The target was a DUF3237 family protein from Phenylobacterium aquaticum, possibly a single domain of it, with the sequence MRGEKIYDYVIDITGLTDFGVSLEAIMSGAEPIPPQGARFDFTFEGRATGRIAGRLYGTDYYHMRADGRGELNIRGVIETDDGCRISLFADGVTTPRAGEAVTDLFENVRLHTSAPAYAWVNSRQIWALGTSADGKIQISAYLQ

The starting design was a 63-residue, three-helix minibinder with the sequence DDDRERRRRILERLLELARKSKDPKEATAILRRIERRLAEEGNYAGMAAAQILFFIVLYKIQR

This is the structural model for those sequences.
Amino acid sequence: MRGEKIYDYVIDITGLTDFGVSLEAIMSGAEPIPPQGARFDFTFEGRATGRIAGRLYGTDYYHMRADGRGELNIRGVIETDDGCRISLFADGVTTPRAGEAVTDLFENVRLHTSAPAYAWVNSRQIWALGTSADGKIQISAYLQ
Amino acid sequence: DDDRERRRRILERLLELARKSKDPKEATAILRRIERRLAEEGNYAGMAAAQILFFIVLYKIQR
């Protein structure tokens, strides 16, 4: 059983940088997937709700492996609705589901802040689970 | 060979249509067709790429 859920996010990808292999070429099969995979930087923004509520934004330094699994490396900020800033580091993996147009996301999350109202995050391991489908990424975060 | 090239052209055409659409519902329907085709083919890297393109296309339409 997961621990206490502390927030949910919904995010959008707002920008993209590739490093020589385009998403279009991978999608259509116009180019073979390189053995080293393909690298992308995605900027994102969204909102968190729950025990931590506010605006979320940052960059995912993403690596697509040749088999379609993703390696997530996220650096972001949560700006809470009550005026605090929380640093967010996450790493994780994505796995496409066989036969479904859904990708599962699994993340380790580390939060940090000097704001007293949210200092409870500083010594906690956080796990996040989510899906990507239908043009939406939805993620739920849980205390360990 | 010829089947692979035809599938590539279909996918490229569908993406072009989604990008030219000004209606988010229309673009969503087209992008879902791309995702379903790739998932049915077992093309997981292609599906992952399509899902990311899905976000980018919809974000631009809705700005």

The site included a target helix carrying Leu23, Glu24, Met27 and Ser28, strand residues such as Ile13, Phe42, Tyr62 and Thr103, and loops around Pro96 and Asp134. The binder's first helix lay against the target helix, its second reached the loops, and its third spanned the largely hydrophobic surface between them. All structures and effects described here were predicted, and none was measured.

The first variant combined R8I and A45Y. Binder Arg8 had rested against target Ser28 and Ala30, and Ala45 against target Ile33. The modelled interface improved, and this variant became the baseline. Ile8 kept the arginine's partners and added Gly29, while Tyr45 reached Asp67, Gly68 and Pro96 and hydrogen-bonded to the Asp67 backbone. Either a compact hydrophobic group on the small loop residues or the ring's longer reach could have helped, and the two were not separated.

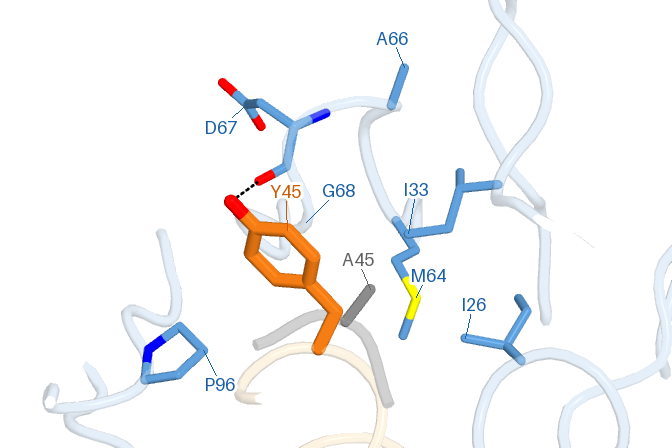
A45Y is shown with target Ile33, Asp67, Gly68 and Pro96, with the old side chain gray, the new one orange and the target's residues blue. Throughout, dashed lines are the polar contacts of just the one model drawn; a bond that most other predictions lack is treated as absent in the text.

G46M added a side chain in the third helix, where glycine had only grazed target Ile26 and Met27. The variant was less likely to bind, by the model. Met46 met Met27, Ser28 and Gly29, but binder Glu35 lost a hydrogen bond to the Asp134 backbone and Met47 left Pro96. In this baseline, the added bulk may have shifted the binder.

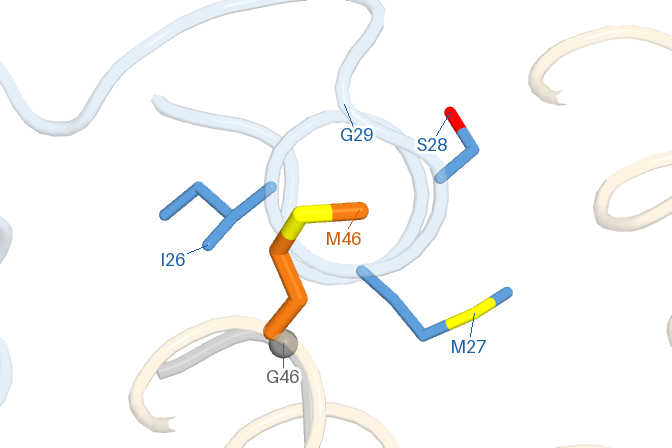
G46M is shown with target Ile26, Met27, Ser28 and Gly29.

R4M and Q51F were tested together. Binder Arg4 had hydrogen-bonded to the backbone of target Gly29, and Gln51 to Thr103 and the backbones of Ala101 and Ser132. The pair was predicted to impair binding severely. The binder could no longer be placed reliably, so no new contacts could be assigned. Neither replacement side chain can form the original hydrogen bonds, a plausible cause, although the loss could not be attributed to either alone.

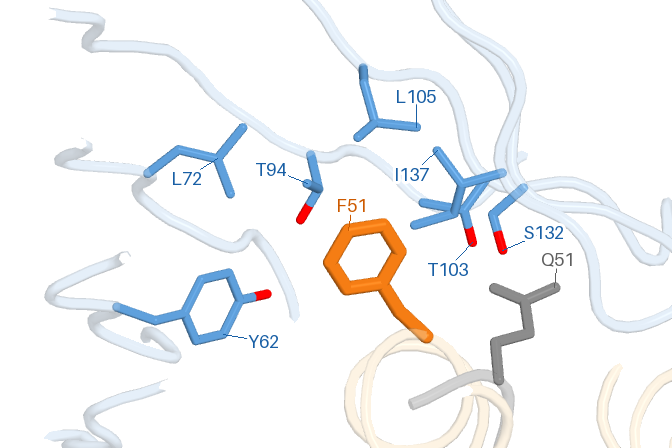
Q51F is shown with target Tyr62, Thr103, Ser132 and Ile137.

The next variant carried L38R and M47F. Binder Leu38 had contacted target Met27, and Met47 had lain against Pro96 and Ala101. The modelled interface deteriorated. Arg38 hydrogen-bonded to the Met27 backbone and Phe47 added Val102, but binder Glu35, Tyr44 and Tyr45 lost their hydrogen bonds to the target backbone. A charge beside the hydrophobic methionine, or a rigid ring against the loop, may have disturbed the fit.

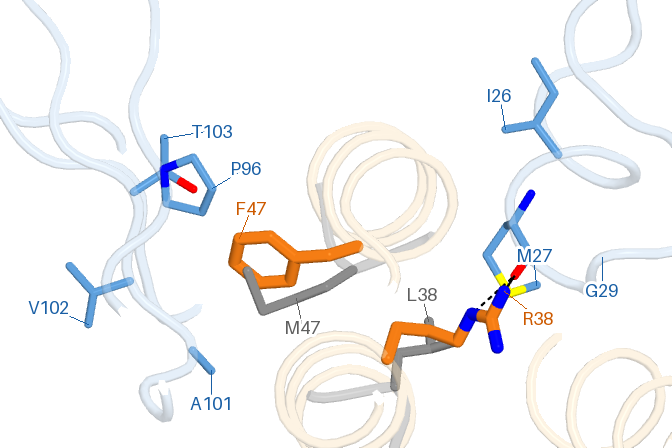
M47F and L38R are shown with target Met27, Pro96, Ala101 and Val102.

F55V shortened a third-helix side chain that had touched target Asp12, Ile13, Gly135, Lys136 and Ile137. By the model, this variant was more likely to bind, and it became the baseline, with Ile8 and Tyr45 retained. Val55 kept all those partners except Lys136. Elsewhere, binder Glu12 regained its hydrogen bond to Ser28 and Ile34 returned to Met27. The smaller group probably supplied enough hydrophobic contact while letting the binder settle against the target helix.

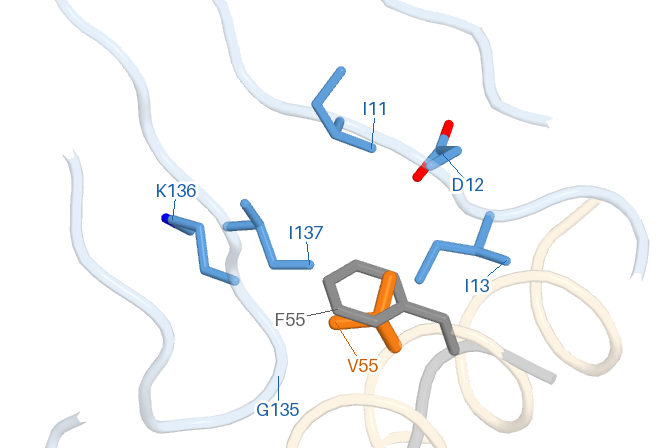
F55V is shown with target Asp12, Ile13, Gly135, Lys136 and Ile137.

R4Q and L11K both altered the first helix, where Arg4 had bonded to the target Gly29 backbone and Leu11 had touched Met27 and Ser28. Predicted binding was essentially unchanged. Gln4 found no consistent partner, while Lys11 stayed on Ser28 and hydrogen-bonded to its backbone. One polar contact may have substituted for another, so the Arg4 bond appeared dispensable in this combination. Neither mutation was kept.

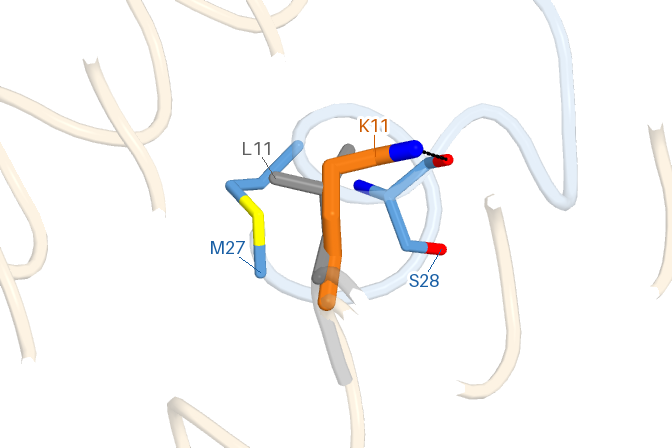
L11K is shown with target Met27 and Ser28.

R19Y replaced the binder arginine that had formed a salt bridge with target Glu24. The modelled interface held steady, and the baseline stayed. Tyr19 hydrogen-bonded to the same glutamate, and binder Arg36 gained a salt bridge with Asp134. A neutral donor seemed an adequate partner for Glu24.

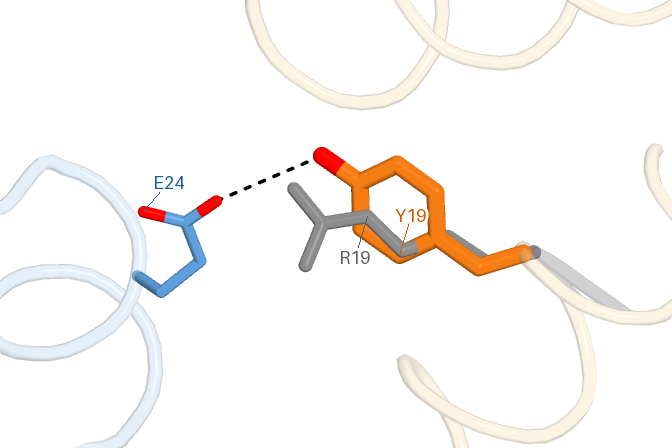
R19Y is shown with target Glu24.

A48R lengthened a third-helix residue that had made only marginal contact with target Thr103. The variant was about as likely to bind as the baseline, by the model, and was not retained. Arg48 lay against Thr103 and hydrogen-bonded to Ser132, while binder Leu11 and Arg19 lost close contact with Met27 and Glu24, respectively. Gains on one side of the site may have offset losses on the other.

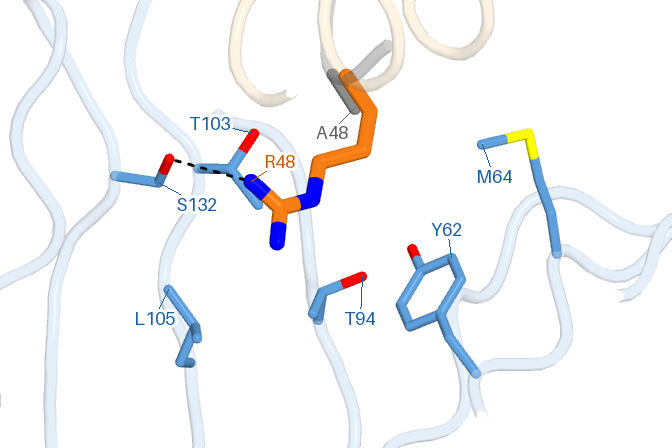
A48R is shown with target Tyr62, Met64, Thr103 and Ser132.

Q51Y changed only the binder glutamine that had bonded to target Thr103 and the Ala101 and Ser132 backbones. This mutation was predicted to impair binding. Tyr51 rested against Thr103 but formed none of those hydrogen bonds. Together with the Q51F result, this suggested that the position suited a slim amide, able to donate and accept hydrogen bonds, better than an aromatic ring.

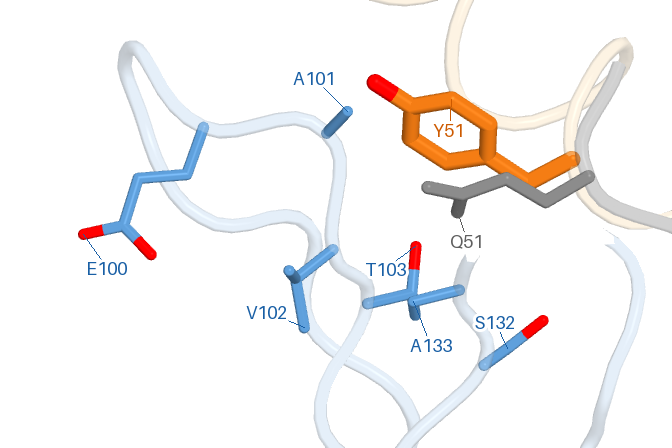
Q51Y is shown with target Ala101, Thr103 and Ser132.

Y44V was paired with L58Y. Binder Tyr44 had covered target Pro96 and Ala98 and bonded to the Gly99 backbone, whereas Leu58 had scarcely reached Gly135. The modelled interface showed no clear change, and both mutations were set aside. Val44 retained only Pro96, and Tyr58 contacted Asp134 and Gly135. Contact surrendered at one loop may have been recovered at the other.

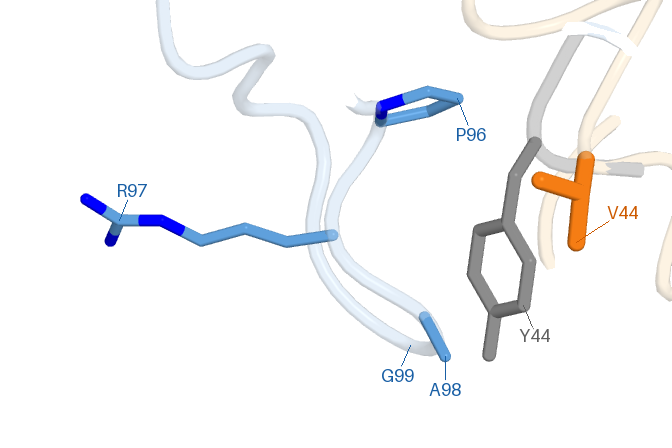
Y44V is shown with target Pro96, Ala98 and Gly99.

Another variant combined E35R and G46L. Binder Glu35 had touched target Ala101 and bonded to the Asp134 backbone, despite lying near that residue's negative charge, and Gly46 had sat at the fringe of Ile26 and Met27. The design was far less likely to bind, by the model. Arg35 kept Ala101 but gained no salt bridge with Asp134, and Leu46 met Ile26. Binder Leu11 and Ile34 both left Met27. Crowding at position 46 or loss of the backbone bond could have contributed, and removing the like-charge pairing did not compensate.

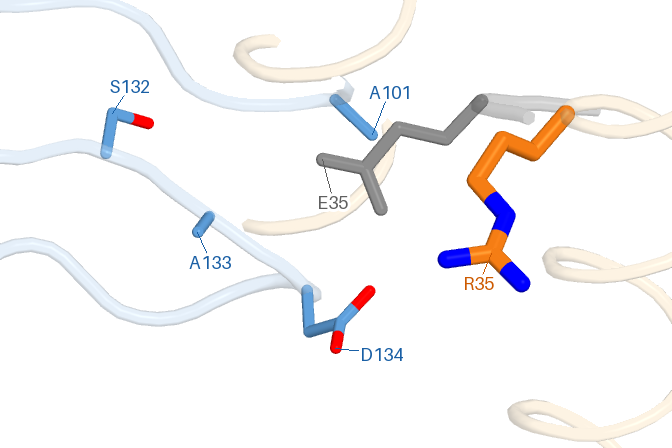
E35R is shown with target Ala101, Ser132, Ala133 and Asp134.

E12P and A49R were introduced together. Binder Glu12 had hydrogen-bonded to target Ser28, and Ala49 had nestled among Leu23, Ile26 and Met27. The modelled interface deteriorated sharply. Pro12 touched Ser28 without the bond, and Arg49 left Leu23 and reached Met64. Binder Ile8 and Leu11 lost Ser28, and Leu15 lost Met27. Both mutations were plausible causes, since proline disrupts helices and arginine brought bulk and charge into a hydrophobic patch.

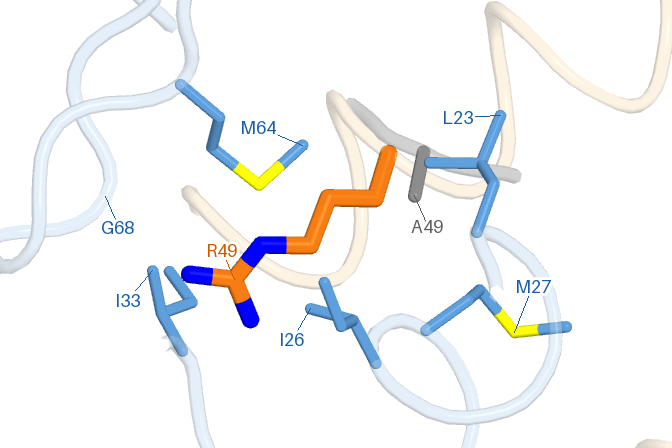
A49R is shown with target Leu23, Ile26, Met27 and Met64.

I56M exchanged a branched binder side chain, which had contacted target Ile13 and Leu16, for a flexible one. Predicted binding stayed level, and Ile56 was kept. Met56 had the same partners, suggesting that this patch accepted either hydrophobic shape.

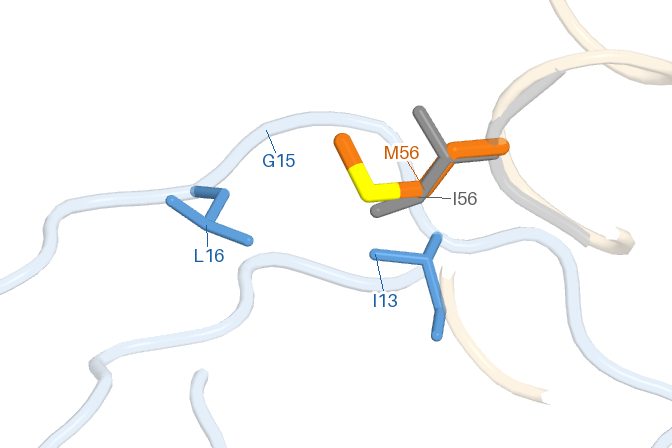
I56M is shown with target Ile13, Gly15 and Leu16.

R4K and L15A changed the binder arginine bonded to the target Gly29 backbone and the leucine lying across Glu24 and Met27. Together they were predicted to impair binding. Lys4 and Ala15 hardly reached those partners, and neighbouring Leu11 also lost Met27. Because losing the Arg4 bond had been tolerated alongside L11K, reduced hydrophobic cover at position 15 was the likelier cause, though it was not tested alone.

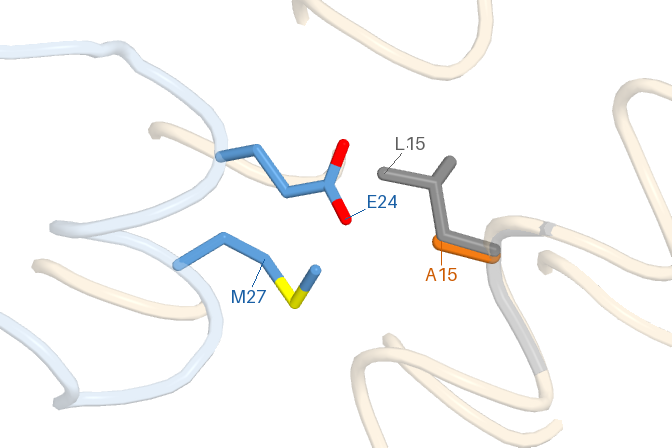
L15A is shown with target Glu24 and Met27.

A39V was combined with Y45G. Binder Ala39 had touched target Ala101, and Tyr45 had by then been lying against Ile33, Asp67 and Gly68. The modelled interface improved, making this the baseline. Val39 contacted Gly99 as well as Ala101, binder Gln51 gained Val102, and Gly45 made only glancing contacts. Valine may have fitted the loop more closely, or removing the ring may have eased the approach. The tyrosine was evidently not required here, although the result did not establish that glycine itself helped.

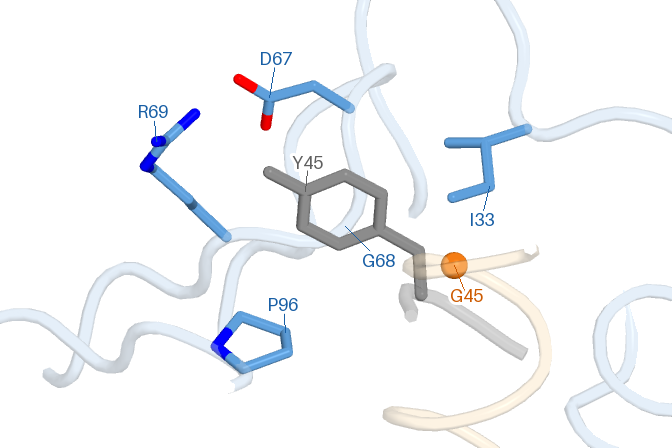
Y45G is shown with target Ile33, Asp67, Gly68 and Pro96.

G46M was then tested on this baseline, in which Gly46 still only brushed target Ile26 and Met27. Predicted binding showed no clear difference, and glycine was retained. Met46 contacted Met27, while binder Val39 lost Ala101 and Gln51 lost its bond to the Ser132 backbone. The earlier penalty thus seemed to depend on the surrounding residues, perhaps the neighbouring tyrosine, but the contacts did not explain the difference.

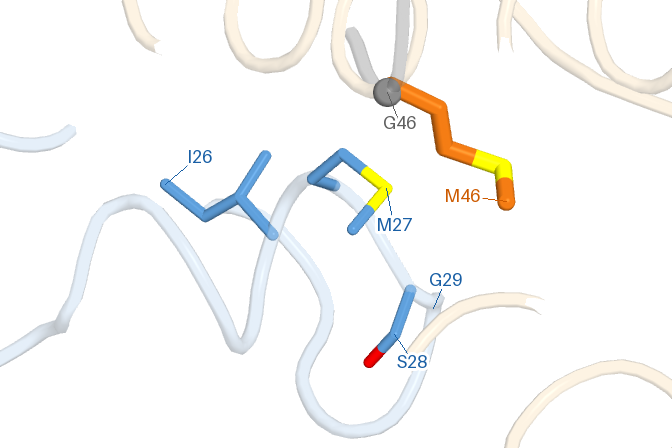
G46M is shown with target Ile26, Met27, Ser28 and Gly29.

The best design carried R8I, A39V, F55V and a glycine in place of the original Ala45. It had a confidently modelled interface and was far more likely to bind than the starting design, by the model. Its sequence was DDDRERRIRILERLLELARKSKDPKEATAILRRIERRLVEEGNYGGMAAAQILFVIVLYKIQR

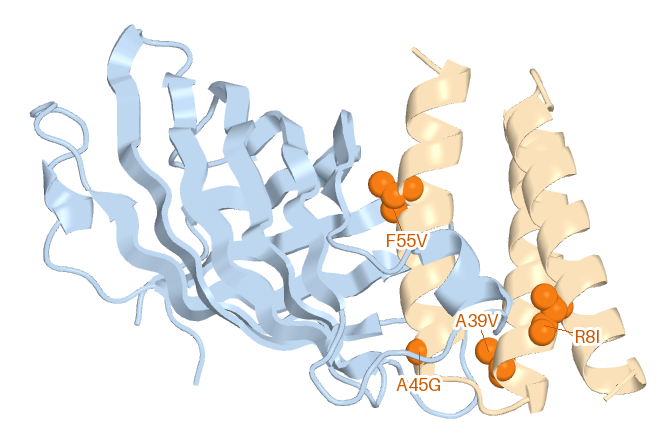
The whole final complex is shown with the target pale blue, the binder pale orange and the side chains that differ from the start as orange spheres.

Overall, the predictions favored hydrophobic cover of the target helix around Met27, supplied by binder Leu15, Ile34, Leu38, Leu53 and the small Ala49, with Ile52 against target Leu23, Phe42 and Tyr62. They favored glutamine at binder position 51, bonded to target Thr103 and the nearby backbone, and valine over phenylalanine at 55, beside target Ile13 and Ile137. Ile8, Val39 and Gly45 were supported only as parts of paired mutations. Binder positions 19, 48 and 56 tolerated the substitutions tried, and extra contacts alone did not ensure a predicted gain. The predictions argued against an aromatic ring at 51 and showed no benefit from enlarging Gly46. On the weaker evidence of paired mutations, they also discouraged arginine at 35, 38 or 49, phenylalanine at 47, proline at 12 and shortening Leu15.